The starting design was a nanobody that sat against a patch of strands and loops on the Clostridia acyl-coenzyme A thioesterase THEM4, making contact mostly through CDR3. Every structure and outcome here was predicted by a model, and no binding was measured.

The target, possibly one domain of the protein: MRQSNNRCFGCGDANPIGLHMQFQQDGDFLCSEVVVGSEYEGYQGVVHGGIVSTLLDEIMANHLYALGYTVMTAELQVRFIHPVPAGETIRLSSRIRTINRHNLYEAEAWATLPDGRVAARGQAKMLPLK

The starting nanobody: QVQLQESGGGTVQPGGSLKLSCSAAPELFSRAKGMGWFRQAPGQEREFVAGISLTTGSTYYADSVKGRFTISRDNAMNAVYLQMNSVKAEDTAVYYCAAELHFVGLDEEEFYDYWGQGTQVTVSS

In silico complex, binder last:
């Protein structure tokens, strides 16, 4: 999938401190498997909640980008359910919820641990770039 | 057409064991990425019990059943099973099998696309 910006913190492959997310389509979902290293910890051994939030925001935005929409996040809501261990592979999944007639885009996302439980979920309202 | 069919429900004494089976249509089983068991007691919301990824074999259990229940699969029979050991009165419920075509996670009912009709488990002395 083509990157919107190769220096993006989330998915840019030229960003030396980036998360380097790569995306695959799976039916109505966009998915990404990512390992977040210890350099992005909050508490010892646990990925910082802000980094988890970035992962959720990024997959939702890239989902819309893959559909041909260039957007900015206007609202992001994140529910943290379980700690995300640093160094473990986590699965990010996104689904588009609605596209309103006024170009308001709504999406949801999940961060899923290797055992299959959801550690965090996000919802976003996004607006087109002008 | 029936896509998922639960069986093996019934009455069991506290501390006893019971094995539930979920038979999936072959086409559904070949496409599913995960399968799970949920339960609903009278007057309560349906809750997750156990799940298994059909691509990796990873399993996950609700805390209330961890150590007592085991989910497993049989690819030759297009089936998953729930072995219920050391059952308690609070395990009384209708048990539902479910399958998901696109793996998001195991533990939320909104991830599952197909549902069985349920089988009653009653724990009573």
């Amino acid at each position: 999938m083509r990157q919107s910006n190769n220096r993006c913190f989330g998915c840019g492959d030229a960003n030396p401190i980036g998360l380097h997310m790569q995306f695959q389509q799976d039916g109505d979902f966009l998915c990404s498997e990512v390992v977040v290293g210890s350099e992005y910890e909050g508490y010892q051994g646990v990925v910082h909640g802000g980094i988890v939030s970035t992962l959720l925001d990024e997959i939702m935005a890239n989902h819309l980008y893959a559909l041909g929409y260039t957007v900015m996040t206007a609202e992001l809501q994140v529910r943290f359910i379980h700690p995300v261990p640093a160094g473990e592979t986590i699965r990010l999944s996104s689904r588009i919820r609605t596209i309103n007639r006024h170009n308001l885009y709504e999406a949801e996302a999940w961060a899923t641990l290797p055992d299959g439980r959801v550690a965090a979920r996000g919802q976003a309202k996004m607006l087109p770039l002008k | 057409q029936v896509q998922l069919q639960e069986s093996g429900g019934g009455t069991v004494q506290p501390g006893g064991s019971l094995k539930l089976s979920c038979s999936a249509a072959p086409e559904l089983f070949s496409r599913a990425k995960g399968m799970g068991w949920f339960r609903q007691a009278p007057g309560q919301e349906r809750e997750f019990v156990a799940g298994i990824s059909l691509t990796t074999g990873s399993t996950y259990y609700a805390d209330s059943v961890k150590g007592r229940f085991t989910i497993s699969r049989d690819n030759a029979m297009n089936a998953v099973y729930l072995q219920m050991n050391s059952v308690k009165a609070e395990d009384t419920a209708v048990y539902y099998c479910a399958a998901e075509l696109h793996f998001v996670g195991l533990d939320e009912e909104e991830f599952y696309d197909y549902w069985g009709q349920g089988t009653q488990v009653t724990v009573s002395s």

Residues are numbered sequentially along each chain, without an antibody numbering scheme. The binder's H102, V104 and F111 covered a strand surface that included the target's D26, F29 and W110. Its L106 and D107, with Y60 from CDR2, lay along the target loop running from P114 to V118. Each mutant was compared with the reference, the best design up to that point.

## S58->G + E108->P

The binder's S58 only grazed target P114, and its E108 had no stable contact. Computed binding went down. G58 brushed target P114 and D115, while P108 leaned on target V118. Glycine loosens a backbone and proline constrains it, so either might have disturbed its loop.

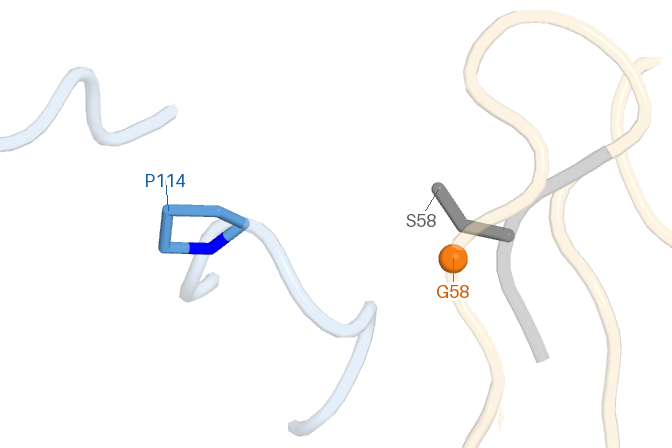
S58->G beside target P114, with the old side chain in gray, the new one in orange and the target's residues in blue. Each close-up shows one of several predicted models, with close polar atoms joined by dashes; a bond that most other predictions lack is treated as absent in the text.

## H102->T + V104->I

The binder's H102 hydrogen-bonded to target D26 and rested on F29, while V104 nestled among target F29, S93 and W110. Predicted affinity decreased sharply, and the mutant could not be placed reliably on the target. Threonine may have been too short to reach D26, or isoleucine too bulky for its niche.

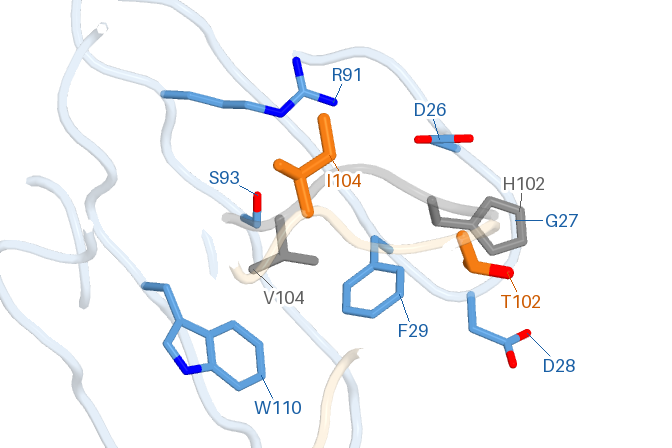
H102->T + V104->I laid onto the earlier design's pose, near target D26, F29, S93 and W110.

## F111->V

The binder's F111 lay against target W110 and V118. Replacing it was computed to be favorable, and the mutant became the reference. V111 touched target F29 and W110, and the binder's E108 gained a hydrogen bond to W110. The smaller hydrophobic side chain probably let CDR3 settle better around the tryptophan.

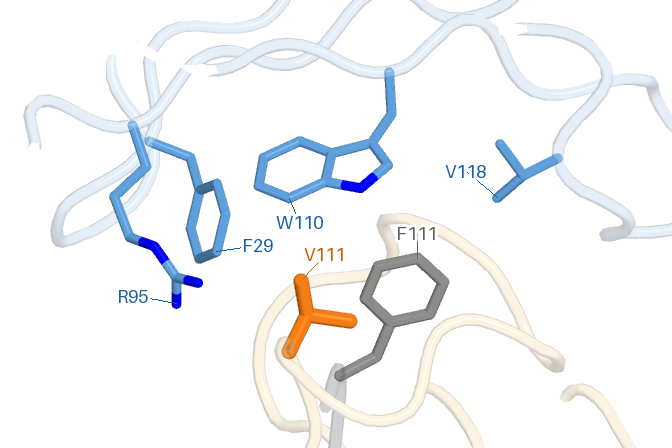
F111->V among target F29, R95, W110 and V118.

## S53->N + E110->K

The binder's S53 had no lasting contact. Its E110 formed a salt bridge with target R121 but also sat near the like-charged target E108. Computed binding rose greatly, and both replacements were carried forward.

K110 formed a salt bridge with target E108 and lay against target W110, while N53 stayed off the target. Turning repulsion into attraction is the likely explanation, though the lysine was not tested alone.

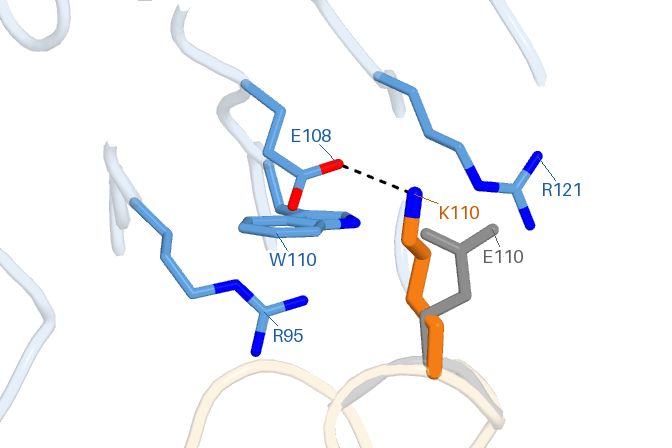
E110->K with target R95, E108, W110 and R121.

## F103->I

The binder's F103 hydrogen-bonded to target R91 through its backbone. This replacement was computed to be strongly unfavorable. I103 lost the bond and only skimmed R91. A side chain that branches so near the backbone may have shifted this stretch of CDR3.

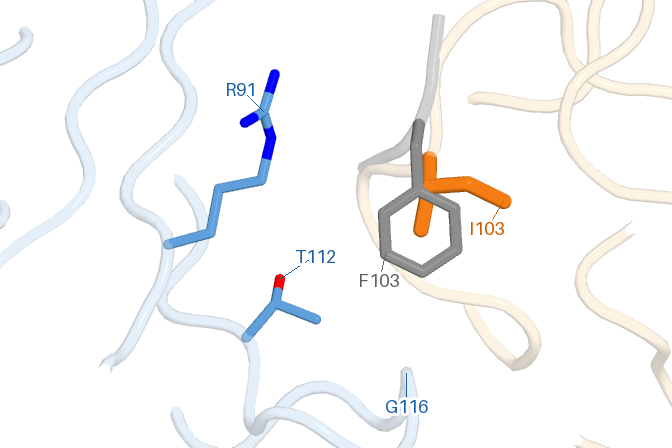
F103->I near target R91, T112 and G116.

## D107->G

The binder's D107 rested against target R117 and hydrogen-bonded to the backbone of V118. Predicted affinity fell steeply. G107 kept neither contact, which suggests that the aspartate side chain had helped fasten CDR3 to the target loop.

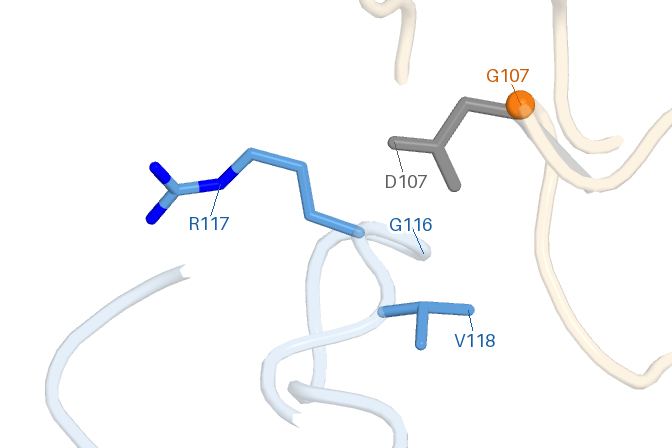
D107->G beside target G116, R117 and V118.

## Y60->S + V111->K

The binder's Y60 lay across target D115 and R117, and V111 touched target W110. Computed binding dropped a long way.

S60 hardly reached the loop. K111 formed a salt bridge with target E108 but came close to the positive R95, and the binder's K110 lost its contacts with target E108 and W110. The two lysines probably competed for one partner, and losing the tyrosine ring may have added to the cost.

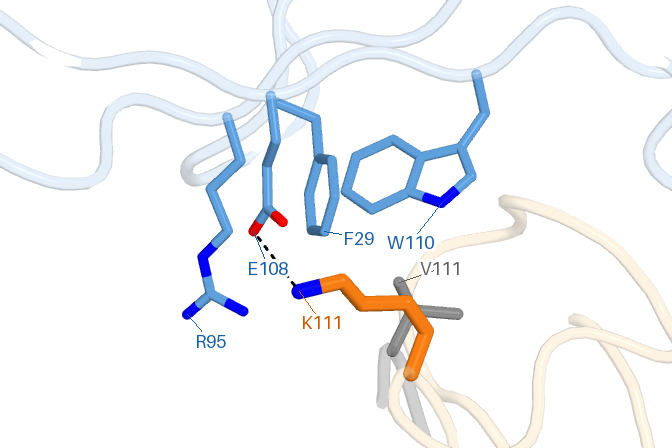
V111->K among target F29, R95, E108 and W110.

## T59->I + E108->F

The binder's T59 brushed target D115. Its E108 by now touched target W110 and formed a salt bridge with R121. The pair was computed to be highly unfavorable.

I59 made no stable contact. F108 still touched target W110 and R121 but had no charge to pair with the arginine, and the binder's K110 came away from W110. The missing salt bridge is a plausible cause.

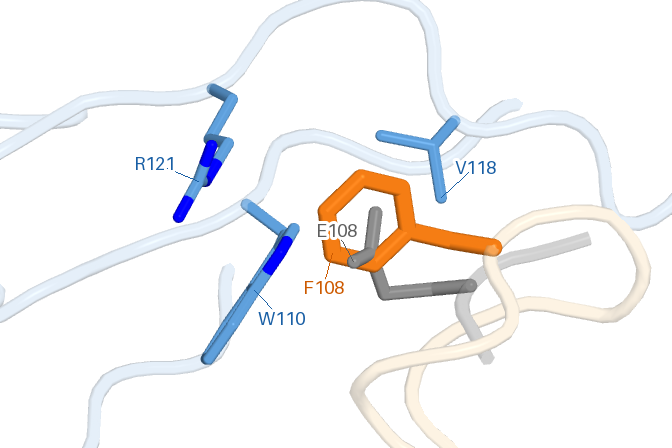
E108->F against target W110, V118 and R121.

## Y60->W + F103->E

In the reference, the binder's Y60 spanned target D115 and R117, and F103 made its backbone bond to target R91. Predicted affinity decreased greatly.

W60 touched only R117. E103 kept the backbone bond and lay against R91, but formed no salt bridge with it. Either a poorer fit on the loop or the loss of the ring at 103 could account for the result.

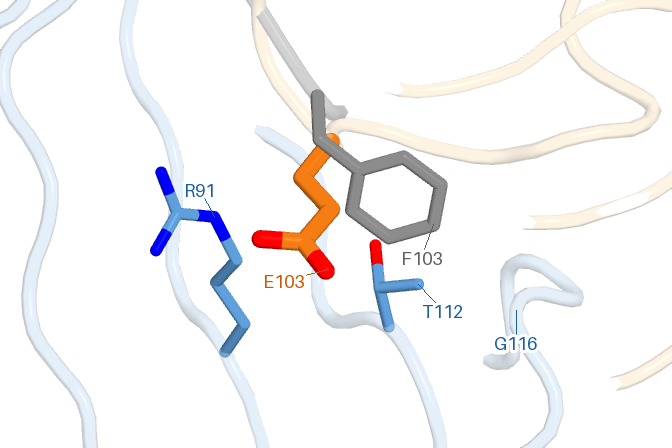
F103->E near target R91, T112 and G116.

## F103->H

This mutant changed only the binder's F103, whose backbone was bonded to target R91. Computed binding went down. H103 kept the bond and rested on R91, and the binder's H102 gained a backbone bond to the same arginine. The contacts do not explain the loss, though histidine's smaller, more polar ring may have suited the site less well.

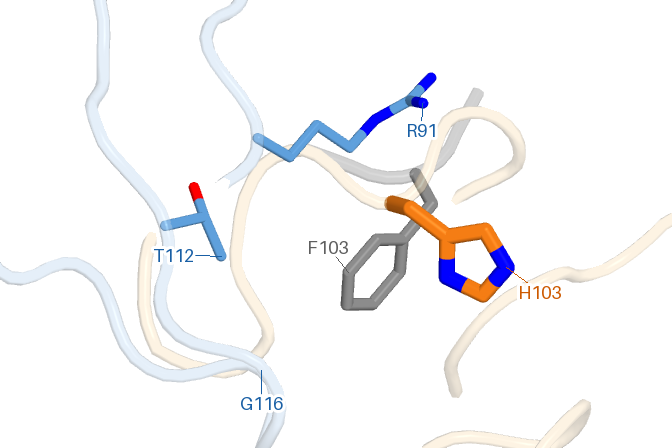
F103->H with target R91, T112 and G116.

## S58->V + T59->I

In the reference, the binder's S58 had no persistent contact and T59 just reached target D115. Predicted affinity increased, making this mutant the new reference.

V58 settled against D115, I59 only grazed it, and the binder's F103 gained contact with target T112. Valine's extra nonpolar surface may have improved the fit on the loop, although the two effects were not separated. T59->I had also accompanied E108->F, so that earlier loss more likely came from position 108.

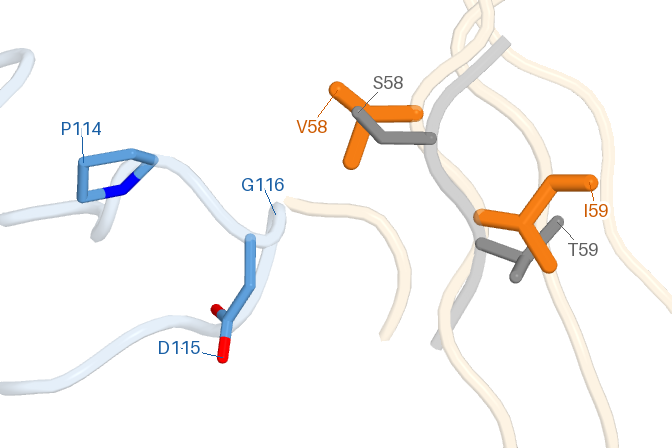
S58->V + T59->I beside target P114, D115 and G116.

## F103->G

The binder's F103 now touched target T112 as well as bonding to R91. Removing its side chain was computed to be very unfavorable.

G103 kept the backbone bond but lost T112. Elsewhere on the binder, Y60 left target D115 and K33 approached the like-charged target R91. New hydrogen bonds from H102 did not make up the difference, suggesting that the ring had helped hold CDR3 in shape.

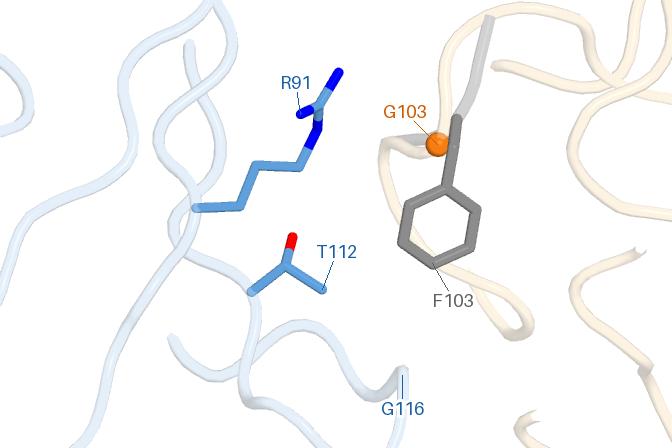
F103->G near target R91, T112 and G116.

## Y60->I + L106->Q

The binder's Y60 covered target D115 and R117, while L106 lay against target G116, with a hydrogen bond between their backbones. Computed binding fell sharply, and the model found no dependable placement for the mutant. Both replacements altered contacts with the same loop, so either could have undone the fit.

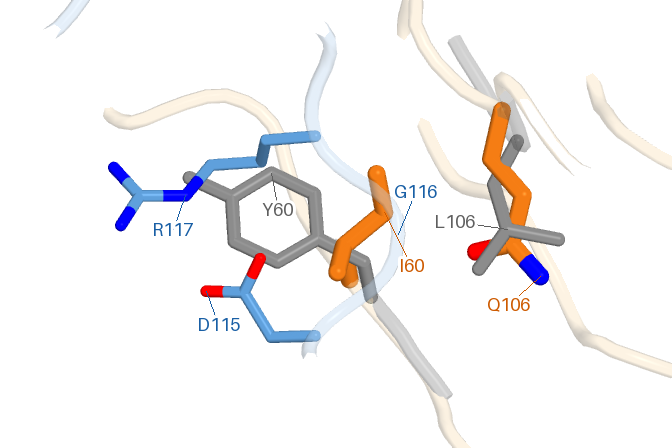
Y60->I + L106->Q beside target D115, G116 and R117.

## F103->Y

Here a hydroxyl was added to the binder's F103, which touched target T112 and bonded to R91. Predicted affinity was essentially unchanged, and the reference was kept. Y103 retained the backbone bond and rested on R91 instead of T112. Set beside isoleucine, histidine and glycine, this suggests that the position favors a six-membered aromatic ring.

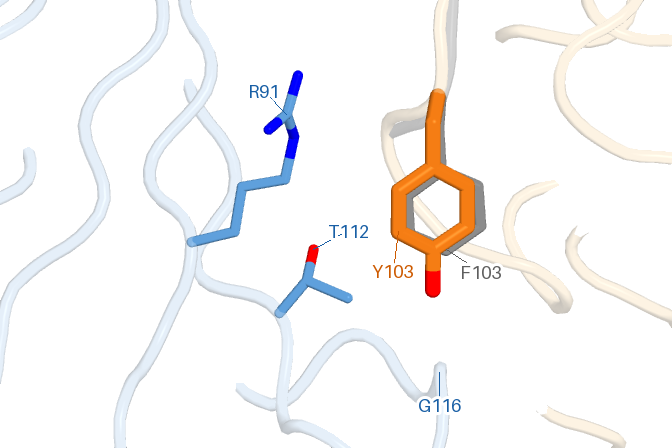
F103->Y with target R91, T112 and G116.

## V58->S + K110->E

The binder's V58 touched target D115. Its K110 lay on target W110 and paired with target E108, despite the positive R95 nearby. Restoring both starting residues was computed to be unfavorable.

S58 only skimmed the loop, and the binder's Y60 lost target D115. E110 regained its salt bridge with target R121 but again sat near target E108. This supports a benefit from valine, lysine or both, without showing their shares.

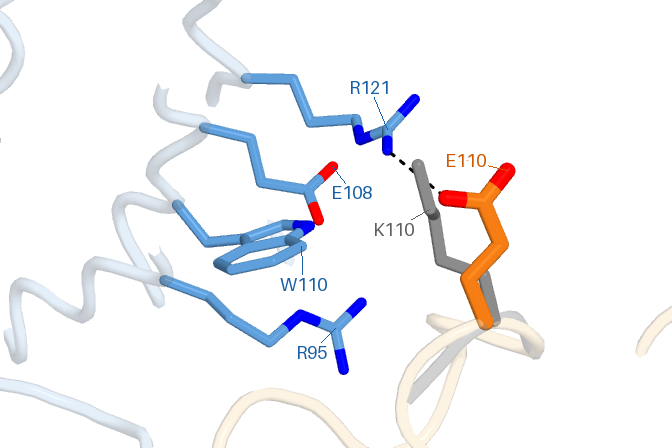
K110->E among target R95, E108, W110 and R121.

## What this target wants

The best design carried S53->N + S58->V + T59->I + E110->K + F111->V. Its interface was modelled with confidence, and its predicted affinity was far above that of the start.

The final nanobody: QVQLQESGGGTVQPGGSLKLSCSAAPELFSRAKGMGWFRQAPGQEREFVAGINLTTGVIYYADSVKGRFTISRDNAMNAVYLQMNSVKAEDTAVYYCAAELHFVGLDEEKVYDYWGQGTQVTVSS

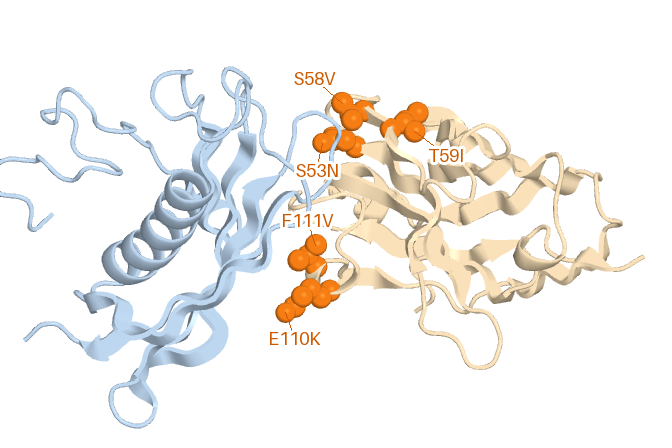
The final complex, with the target in pale blue, the binder in pale orange and the side chains that differ from the start as orange spheres.

On the target's strands, the predictions favored phenylalanine or tyrosine at binder position 103, with its backbone bonded to R91, and a small hydrophobic residue at 111 beside F29 and W110. They also favored matched charges, with the binder's K110 facing target E108 and the binder's E108 facing target R121. Along the target loop, they favored aspartate at 107 and were consistent with valine at 58, tyrosine at 60 and leucine at 106.

The binder's H102 and V104 are best kept, since the pose became uncertain when they changed together. The predictions argued against stripping the side chain from 103 or 107, adding a second lysine at 111 or removing the charge at 108. Only positions 103 and 107, and valine at 111, were tested singly, so the other preferences are less certain.